# Designing a minibinder against a DUF447 family protein

The target is a DUF447 family protein from Pirellulaceae, or possibly one domain of it: MSDLRLRIVEGMLTTQNADGTVNVAPMGPRVNDEFTQFLLRPFPGSRTYENLLRTRQATFHVTDDVEMIAQAAIGDLHQSPEFHSDSGEGYHILAGCCRWYQLEAAQVDTSGERAALTCRVVRMGHLRNFLGLNRAKHAVLELAILATRVHLLSAEEIDQAIVMMSPWVEKTGGDAEVRAWEFLLSAIQQRRFAGRESS

The starting minibinder has 83 residues: SDDDEDEEFAREFKKTLKGIARYYFKKHGLDERELREVIRLIDELGTAEAAQLLIEIMGREEYRELMKLFGLNADFYEDIIQR

Modelled complex:
């Protein structure tokens, strides 16, 4: 095996819950250049972890909808997402994504401290073009990650990142990026107050 | 190496699980002696067993909600380690 280089691609993963409902969560799989091999490393006890161990099925979505990613990263989606009608049994395709990859875990290794699910692509599709590189979208994605790190990072570290990235949103952002940015700023402040109350 | 990455993951993941335990015990006014025992067990267990311990203490749904609060909702694993 010669895996010289695997990128992490950040996007959205859907998995099926035991009751048949759909779990929608952000995911950063390691992916080869051809997008034919995906390595998933879900956290122990997460819904994604349990659903994947049970079903061995997931759909990974390439998407530039960083507002959706931000909402899912720090809480629940504000609206139930729509699913493509031709998703197949056990799979769930987000209708708003750019590209989708239906995955089956060929190998599941939970023997180490970090789970490793090696997945093959069963089916893939394209719904719309990905925008391209956009600094505002990168800022939103990074701020969403920082919003989930309020208990690990100092307020100064987070605030310095906000100061650095704020011009990216101002100069290159559309309405969706500006909304997502403002949403995340509010969420960070809320999490700071919650941390104080919990001590 | 893969062994070093696993050890670093285990350390950071367990640090976060301990934060979750402290939050839960404080939120529900639970006994500090029991919290100290839970903290000790998290350090001794593997990551999956430590997660299961917390699930048994607080239930699956509250465990998952606290995972969200403490930054374990997005399985962007590398960002947990790199920060």
């Amino acid at each position: 095996m010669s895996d010289l280089r695997l990128r992490i691609v950040e996007g959205m993963l859907t998995t099926q819950n035991a009751d048949g409902t759909v779990n929608v969560a952000p995911m950063g799989p390691r992916v080869n250049d051809e997008f034919t091999q995906f390595l998933l490393r879900p956290f122990p006890g997460s819904r994604t972890y349990e659903n994947l161990l049970r079903t061995r099925q997931a759909t990974f979505h390439v998407t530039d909808d960083v507002e959706m990613i931000a909402q899912a990263a720090i809480g629940d989606l504000h609206q139930s997402p729509e699913f493509h009608s031709d998703s197949g049994e056990g799979y769930h395709i987000l209708a708003g994504c750019c590209r989708w990859y239906q995955l089956e875990a060929a190998q599941v290794d939970t023997s180490g401290e970090r789970a490793a699910l090696t997945c093959r692509v069963v089916r893939m599709g394209h719904l719309r073009n990905f925008l391209g590189l956009n600094r505002a979208k990168h800022a939103v994605l990074e701020l969403a990650i920082l919003a989930t790190r309020v208990h690990l990072l100092s307020a100064e570290e987070i605030d310095q990142a906000i100061v650095m990235m704020s011009p990216w949103v101002e100069k290159t952002g559309g309405d969706a990026e500006v909304r997502a940015w403002e949403f995340l700023l509010s969420a960070i402040q809320q999490r700071r107050f919650a941390g104080r109350e919990s001590s | 190496s893969d062994d070093d990455e696993d050890e670093e993951f285990a350390r950071e993941f367990k640090k976060t699980l301990k934060g979750i335990a402290r939050y839960y015990f404080k939120k529900h006014g639970l006994d500090e002696r029991e919290l100290r025992e839970v903290i000790r067990l998290i350090d001794e267990l593997g990551t999956a067993e430590a997660a299961q311990l917390l699930i048994e203490i607080m239930g699956r749904e509250e465990y998952r909600e606290l995972m969200k609060l403490f930054g374990l909702n997005a399985d962007f694993y590398e960002d947990i380690i790199q920060r």

The target's site combines loops around P26, F43 and E113 with helices bearing R47, A73 and R149. All structures and binding outcomes here come from computation, not measurement. Each design modifies the incumbent, the best design so far.

## R64A, Y77R and E78D

How is predicted binding affected by R64A, Y77R and E78D? Hardly at all. A64 gives up a hydrogen bond to target G45 and a salt bridge to E50. R77 trades packing against target F43 and R114 for a bridge to E142, while D78 still pairs with target R30 and R114. Gains may offset losses, and the starting design stays.

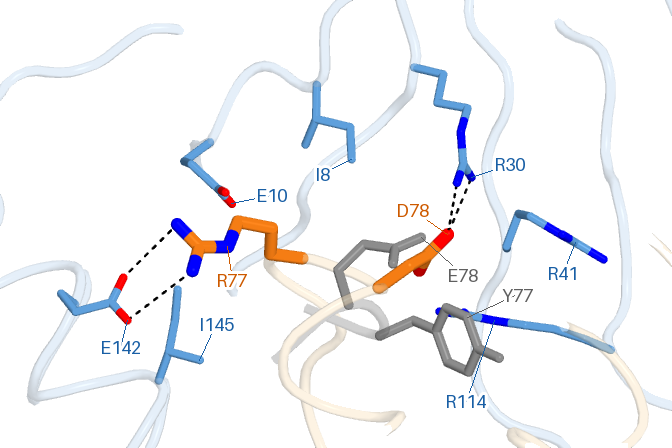
Y77R and E78D near target R30, R114 and E142, with the old binder overlaid on the new pose, old side chains gray, new ones orange and target residues blue. Only one of the repeated predictions is pictured each time, with dashes for its possible hydrogen bonds; the discussion ignores those that don't recur across predictions.

## K26H, A51V and G71L

Do K26H, A51V and G71L sacrifice binding strength? Yes, predicted strength falls, so they are dropped. H26 loses hold of the target's tail, while V51 still touches target P44. L71 rests against target T148 but lacks glycine's backbone hydrogen bonds to T148 and R149, and the pose shifts. A side chain here may prevent close backbone approach.

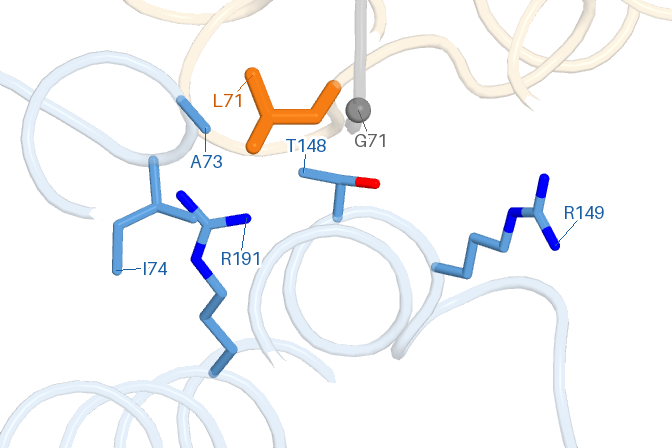
G71L beside target T148 and R149.

## G71H and A74M

Does the G71H, A74M variant weaken or strengthen the association? It is predicted to weaken it and is set aside. Histidine also replaces glycine's backbone bonds with side-chain packing, and M74 moves from target P26 and A73 to F43 and S46. This again suggests that bulk suits binder position 71 poorly, though neither design isolates it.

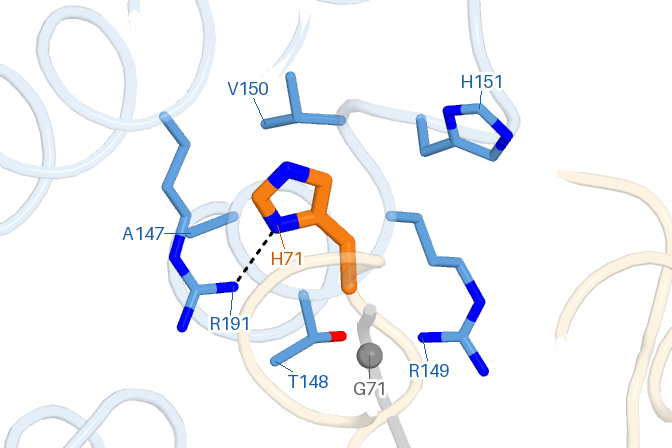
G71H near target T148, R149 and H151.

## K26Y, F70R and Y77G

True or false: with K26Y, F70R and Y77G, the binder no longer binds as well as the incumbent? False; predicted binding is similar, and the incumbent stays. Y26 only grazes the target's tail, R70 switches from target H151 to A194, and G77 loses tyrosine's packing. Those original contacts appear dispensable.

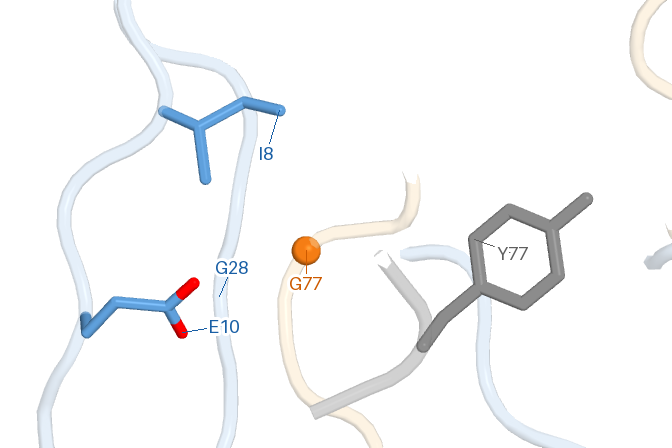
Y77G near target I8, E10 and G28, with the old binder overlaid on the new pose.

## D6E, F13Y and Y63F

How do D6E, F13Y and Y63F affect binding? Positively, in the prediction, and all three carry forward. The longer E6 reaches a salt bridge with target R41 and a hydrogen bond with the E113 backbone. Y13 keeps its ring against target F43 and P44 and adds a bond to the P44 backbone, which binder position 63 relinquishes. No single change can be given the credit.

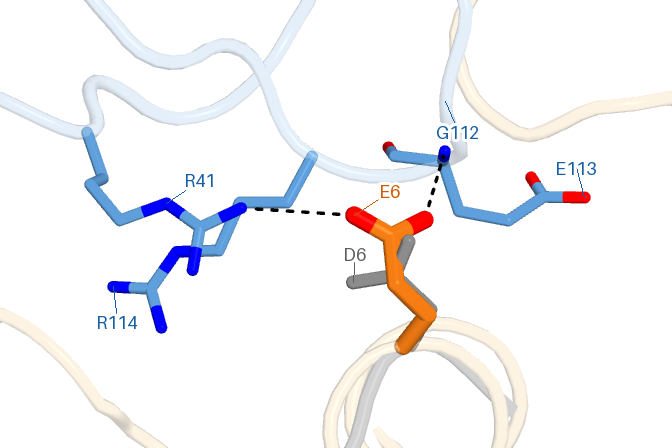
D6E beside target R41, E113 and R114.

## L69D, F70N and D75V

Is strength sacrificed with L69D, F70N and D75V? Yes, modelled binding weakens, and the changes are discarded. D69 and N70 barely reach their former target partners, R191 and H151. V75 keeps target M27 but loses F43 packing, a backbone bond with G28 and a salt bridge to R114, which valine cannot form. Any of these losses could matter.

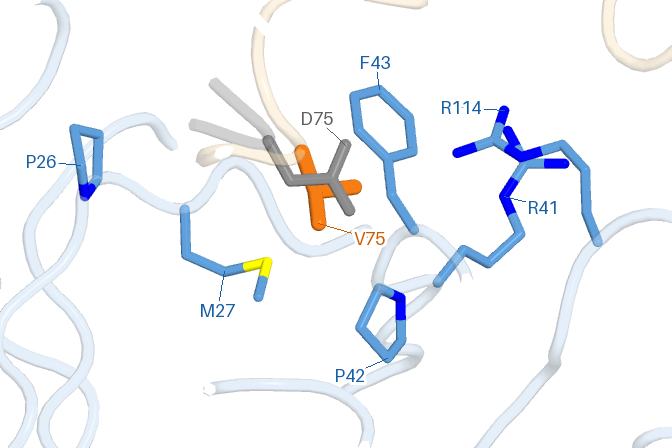
D75V among target M27, F43 and R114.

## F63T and R83L

Do F63T and R83L loosen or tighten the association? Neither, by prediction, so the incumbent remains. T63 loses the ring's contact with target G45, and L83 merely brushes target E157, where arginine had no stable partner. Neither position seems to bear much load.

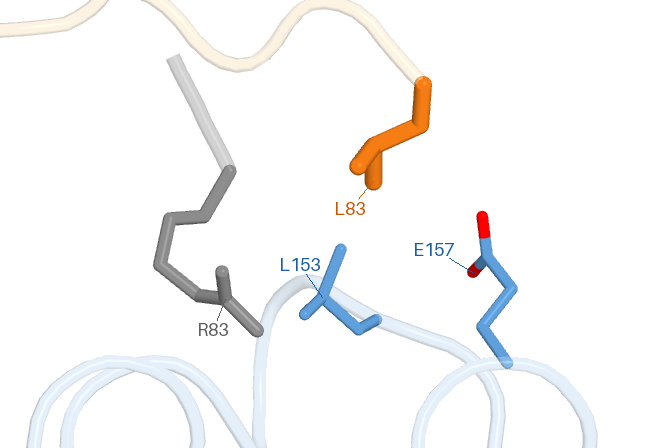
R83L near target L153 and E157, with the old binder overlaid on the new pose.

## F9Q, A10Y and K26Y

True or false: F9Q, A10Y and K26Y leave the binder weaker than the incumbent? True; predicted binding is far worse, and they are rejected. The variant cannot be placed reliably, so its contacts are unknown. Previously, binder F9 lay against target F43, E113 and R114, and binder A10 against E113. Since K26Y was tolerated earlier, losing the ring at 9 or crowding position 10 is the likelier cause.

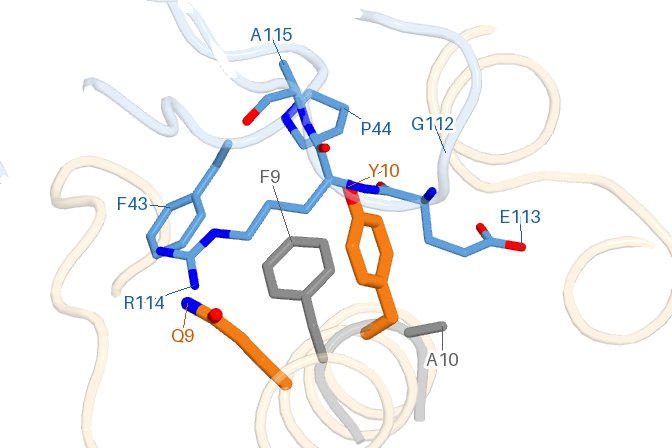
F9Q and A10Y near target F43, E113 and R114, with the variant overlaid on the earlier design's pose.

## A74N, E78F and I80D

What do A74N, E78F and I80D do to predicted binding? Very little, and none is kept. N74 still touches target P26. F78 exchanges a salt bridge with target R30 for packing against I145, and D80 loses a backbone bond to target R149. Binder E5 picks up R30, perhaps compensating.

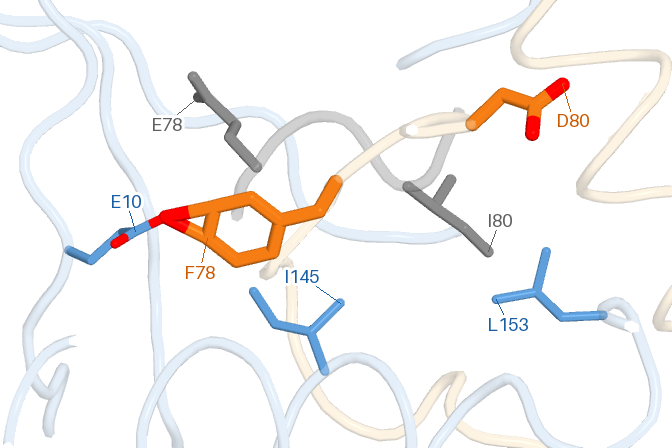
E78F and I80D near target E10, I145 and L153, with the old binder overlaid on the new pose.

## R64H and Y77S

Do R64H and Y77S cost binding strength? No, predicted strength improves, making this the incumbent. Binder R64 sat close to the similarly charged target R47. Histidine, mostly neutral, packs against target S46 and R47 and hydrogen-bonds to the G45 backbone, plausibly with less repulsion. S77 bonds through its backbone to target R114, whereas the previous incumbent's Y77 had no lasting contact. Either change, or both, could explain the gain.

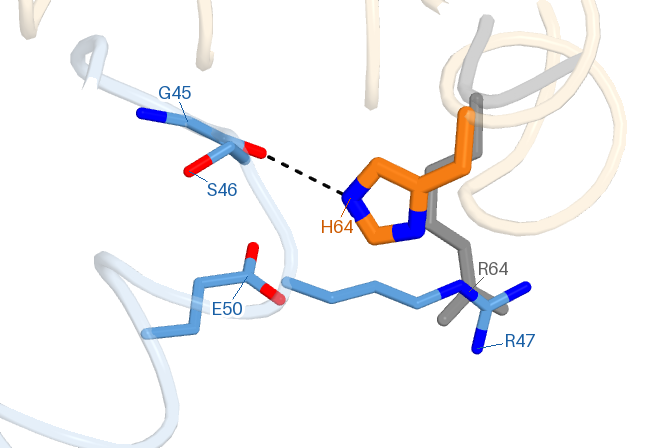
R64H beside target G45, S46 and R47.

## Q52H and I80W

Does the Q52H, I80W variant weaken or strengthen the association? It does neither in the model and is not adopted. H52 has no regular target partner. W80 trades target F43 and a backbone bond to R149 for packing against R149 and L152, apparently an even exchange.

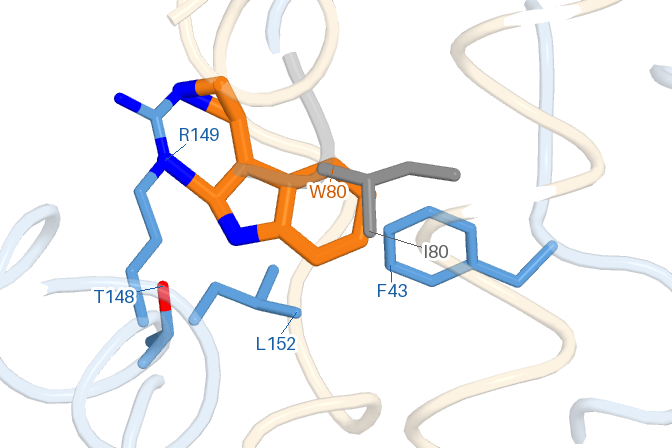
I80W near target F43, R149 and L152.

## Y23F and E78D

True or false: with Y23F and E78D, binding falls below the incumbent's? False; it is predicted to hold level, and the incumbent stands. F23 only skims target A194. D78 bridges target R30, R41 and R114, where glutamate reached just R30, but binder E6 loses its bridge to R41. The two acids may compete for that arginine.

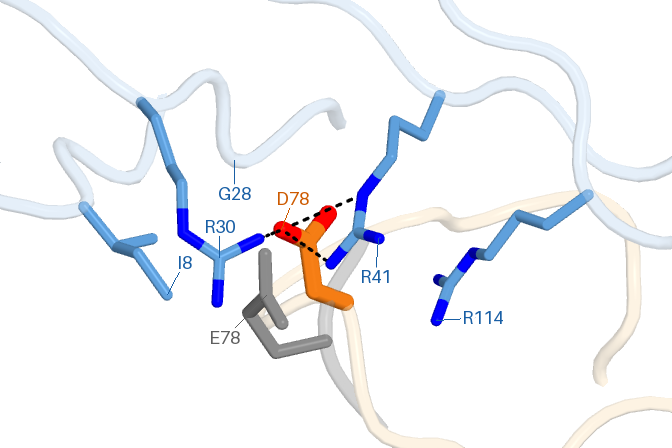
E78D among target R30, R41 and R114.

## T47R and E78Y

How is binding affected by T47R and E78Y? Very negatively, according to the prediction, so both are dropped. Binder T47 held target E113 in a network of backbone and side-chain hydrogen bonds. Arginine gains a salt bridge there but keeps only part of the network, and Y78 loses the bridge to target R30. An aromatic at 78 was tolerated earlier, which points toward T47R without isolating it.

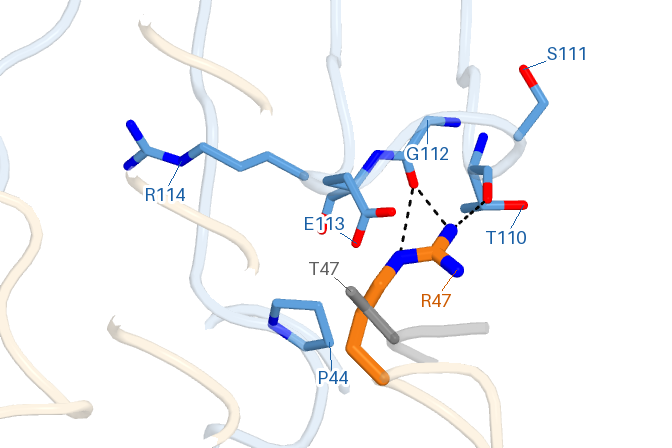
T47R beside target P44 and E113.

## Y13F, H28Y and Q82K

Do Y13F, H28Y and Q82K sacrifice strength? No, predicted strength is preserved, though the incumbent stays. F13 loses the hydroxyl's bond to target P44 but still lies against F43 and P44, suggesting that the ring matters more. Y28 makes no stable target contact, and K82 adds a bond to the backbone of target L152.

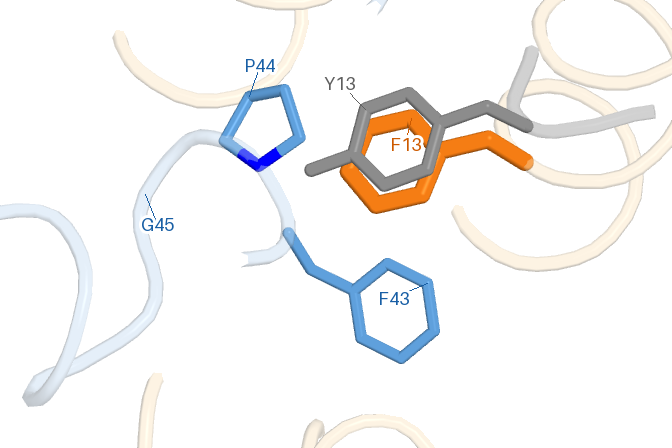
Y13F against target F43, P44 and G45.

## Y13F and S77E

Do Y13F and S77E weaken or strengthen the association? Neither, as modelled, and they are not carried forward. F13 again keeps its packing without the hydrogen bond. E77 replaces serine's backbone bond to target R114 with packing around I8 and R30 and a salt bridge to R41. Binder E6 loses R41, so this may be another exchange of partners.

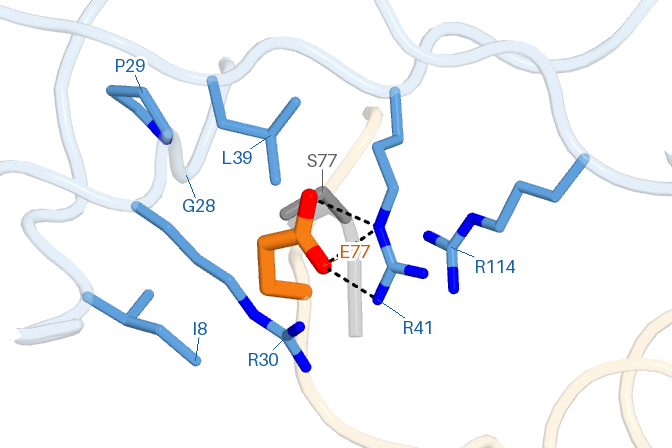
S77E near target I8, R30, R41 and R114.

## The overall best design

The best design carries D6E, F13Y, Y63F, R64H and Y77S: SDDDEEEEFAREYKKTLKGIARYYFKKHGLDERELREVIRLIDELGTAEAAQLLIEIMGREEFHELMKLFGLNADFSEDIIQR

It is predicted to bind far better than the start, with a confidently modelled interface.

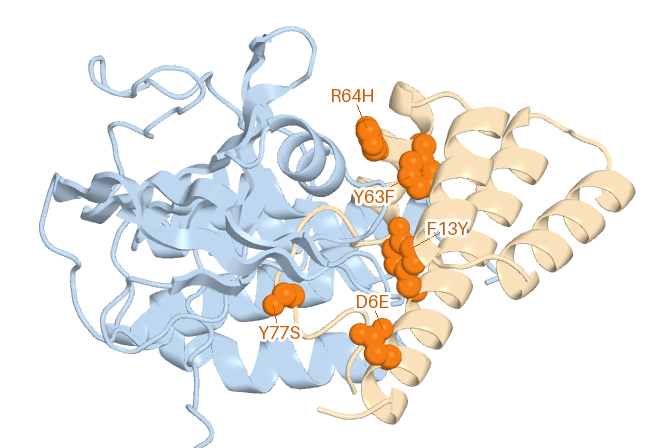
The final complex, with the target pale blue, the binder pale orange and side chains that differ from the start as orange spheres.

## What this target wants

On the binder's first helix, the predictions favor aromatic rings at 9 and 13 against target F43 and P44, with a small residue at 10. They favor threonine at binder 47 for hydrogen bonding to target E113, and a mostly neutral histidine at 64 beside target R47. Target R30, R41 and R114 suit acids such as binder E6 and E78, although rearranging those salt bridges brings no predicted gain.

In the binder's closing loop, the models favor glycine at 71, aspartate at 75 along target P26 to G28, and a hydrophobic ring at 76, never varied here, against target I69, L141 and I145. Binder positions 63, 77 and 80 appear more permissive.

Because the changes come in groups, these preferences are inferences. The predictions argue against bulk at binder 10 or 71, removing the ring at 9, arginine at 47, and stripping the contacts at 69, 70 and 75 together.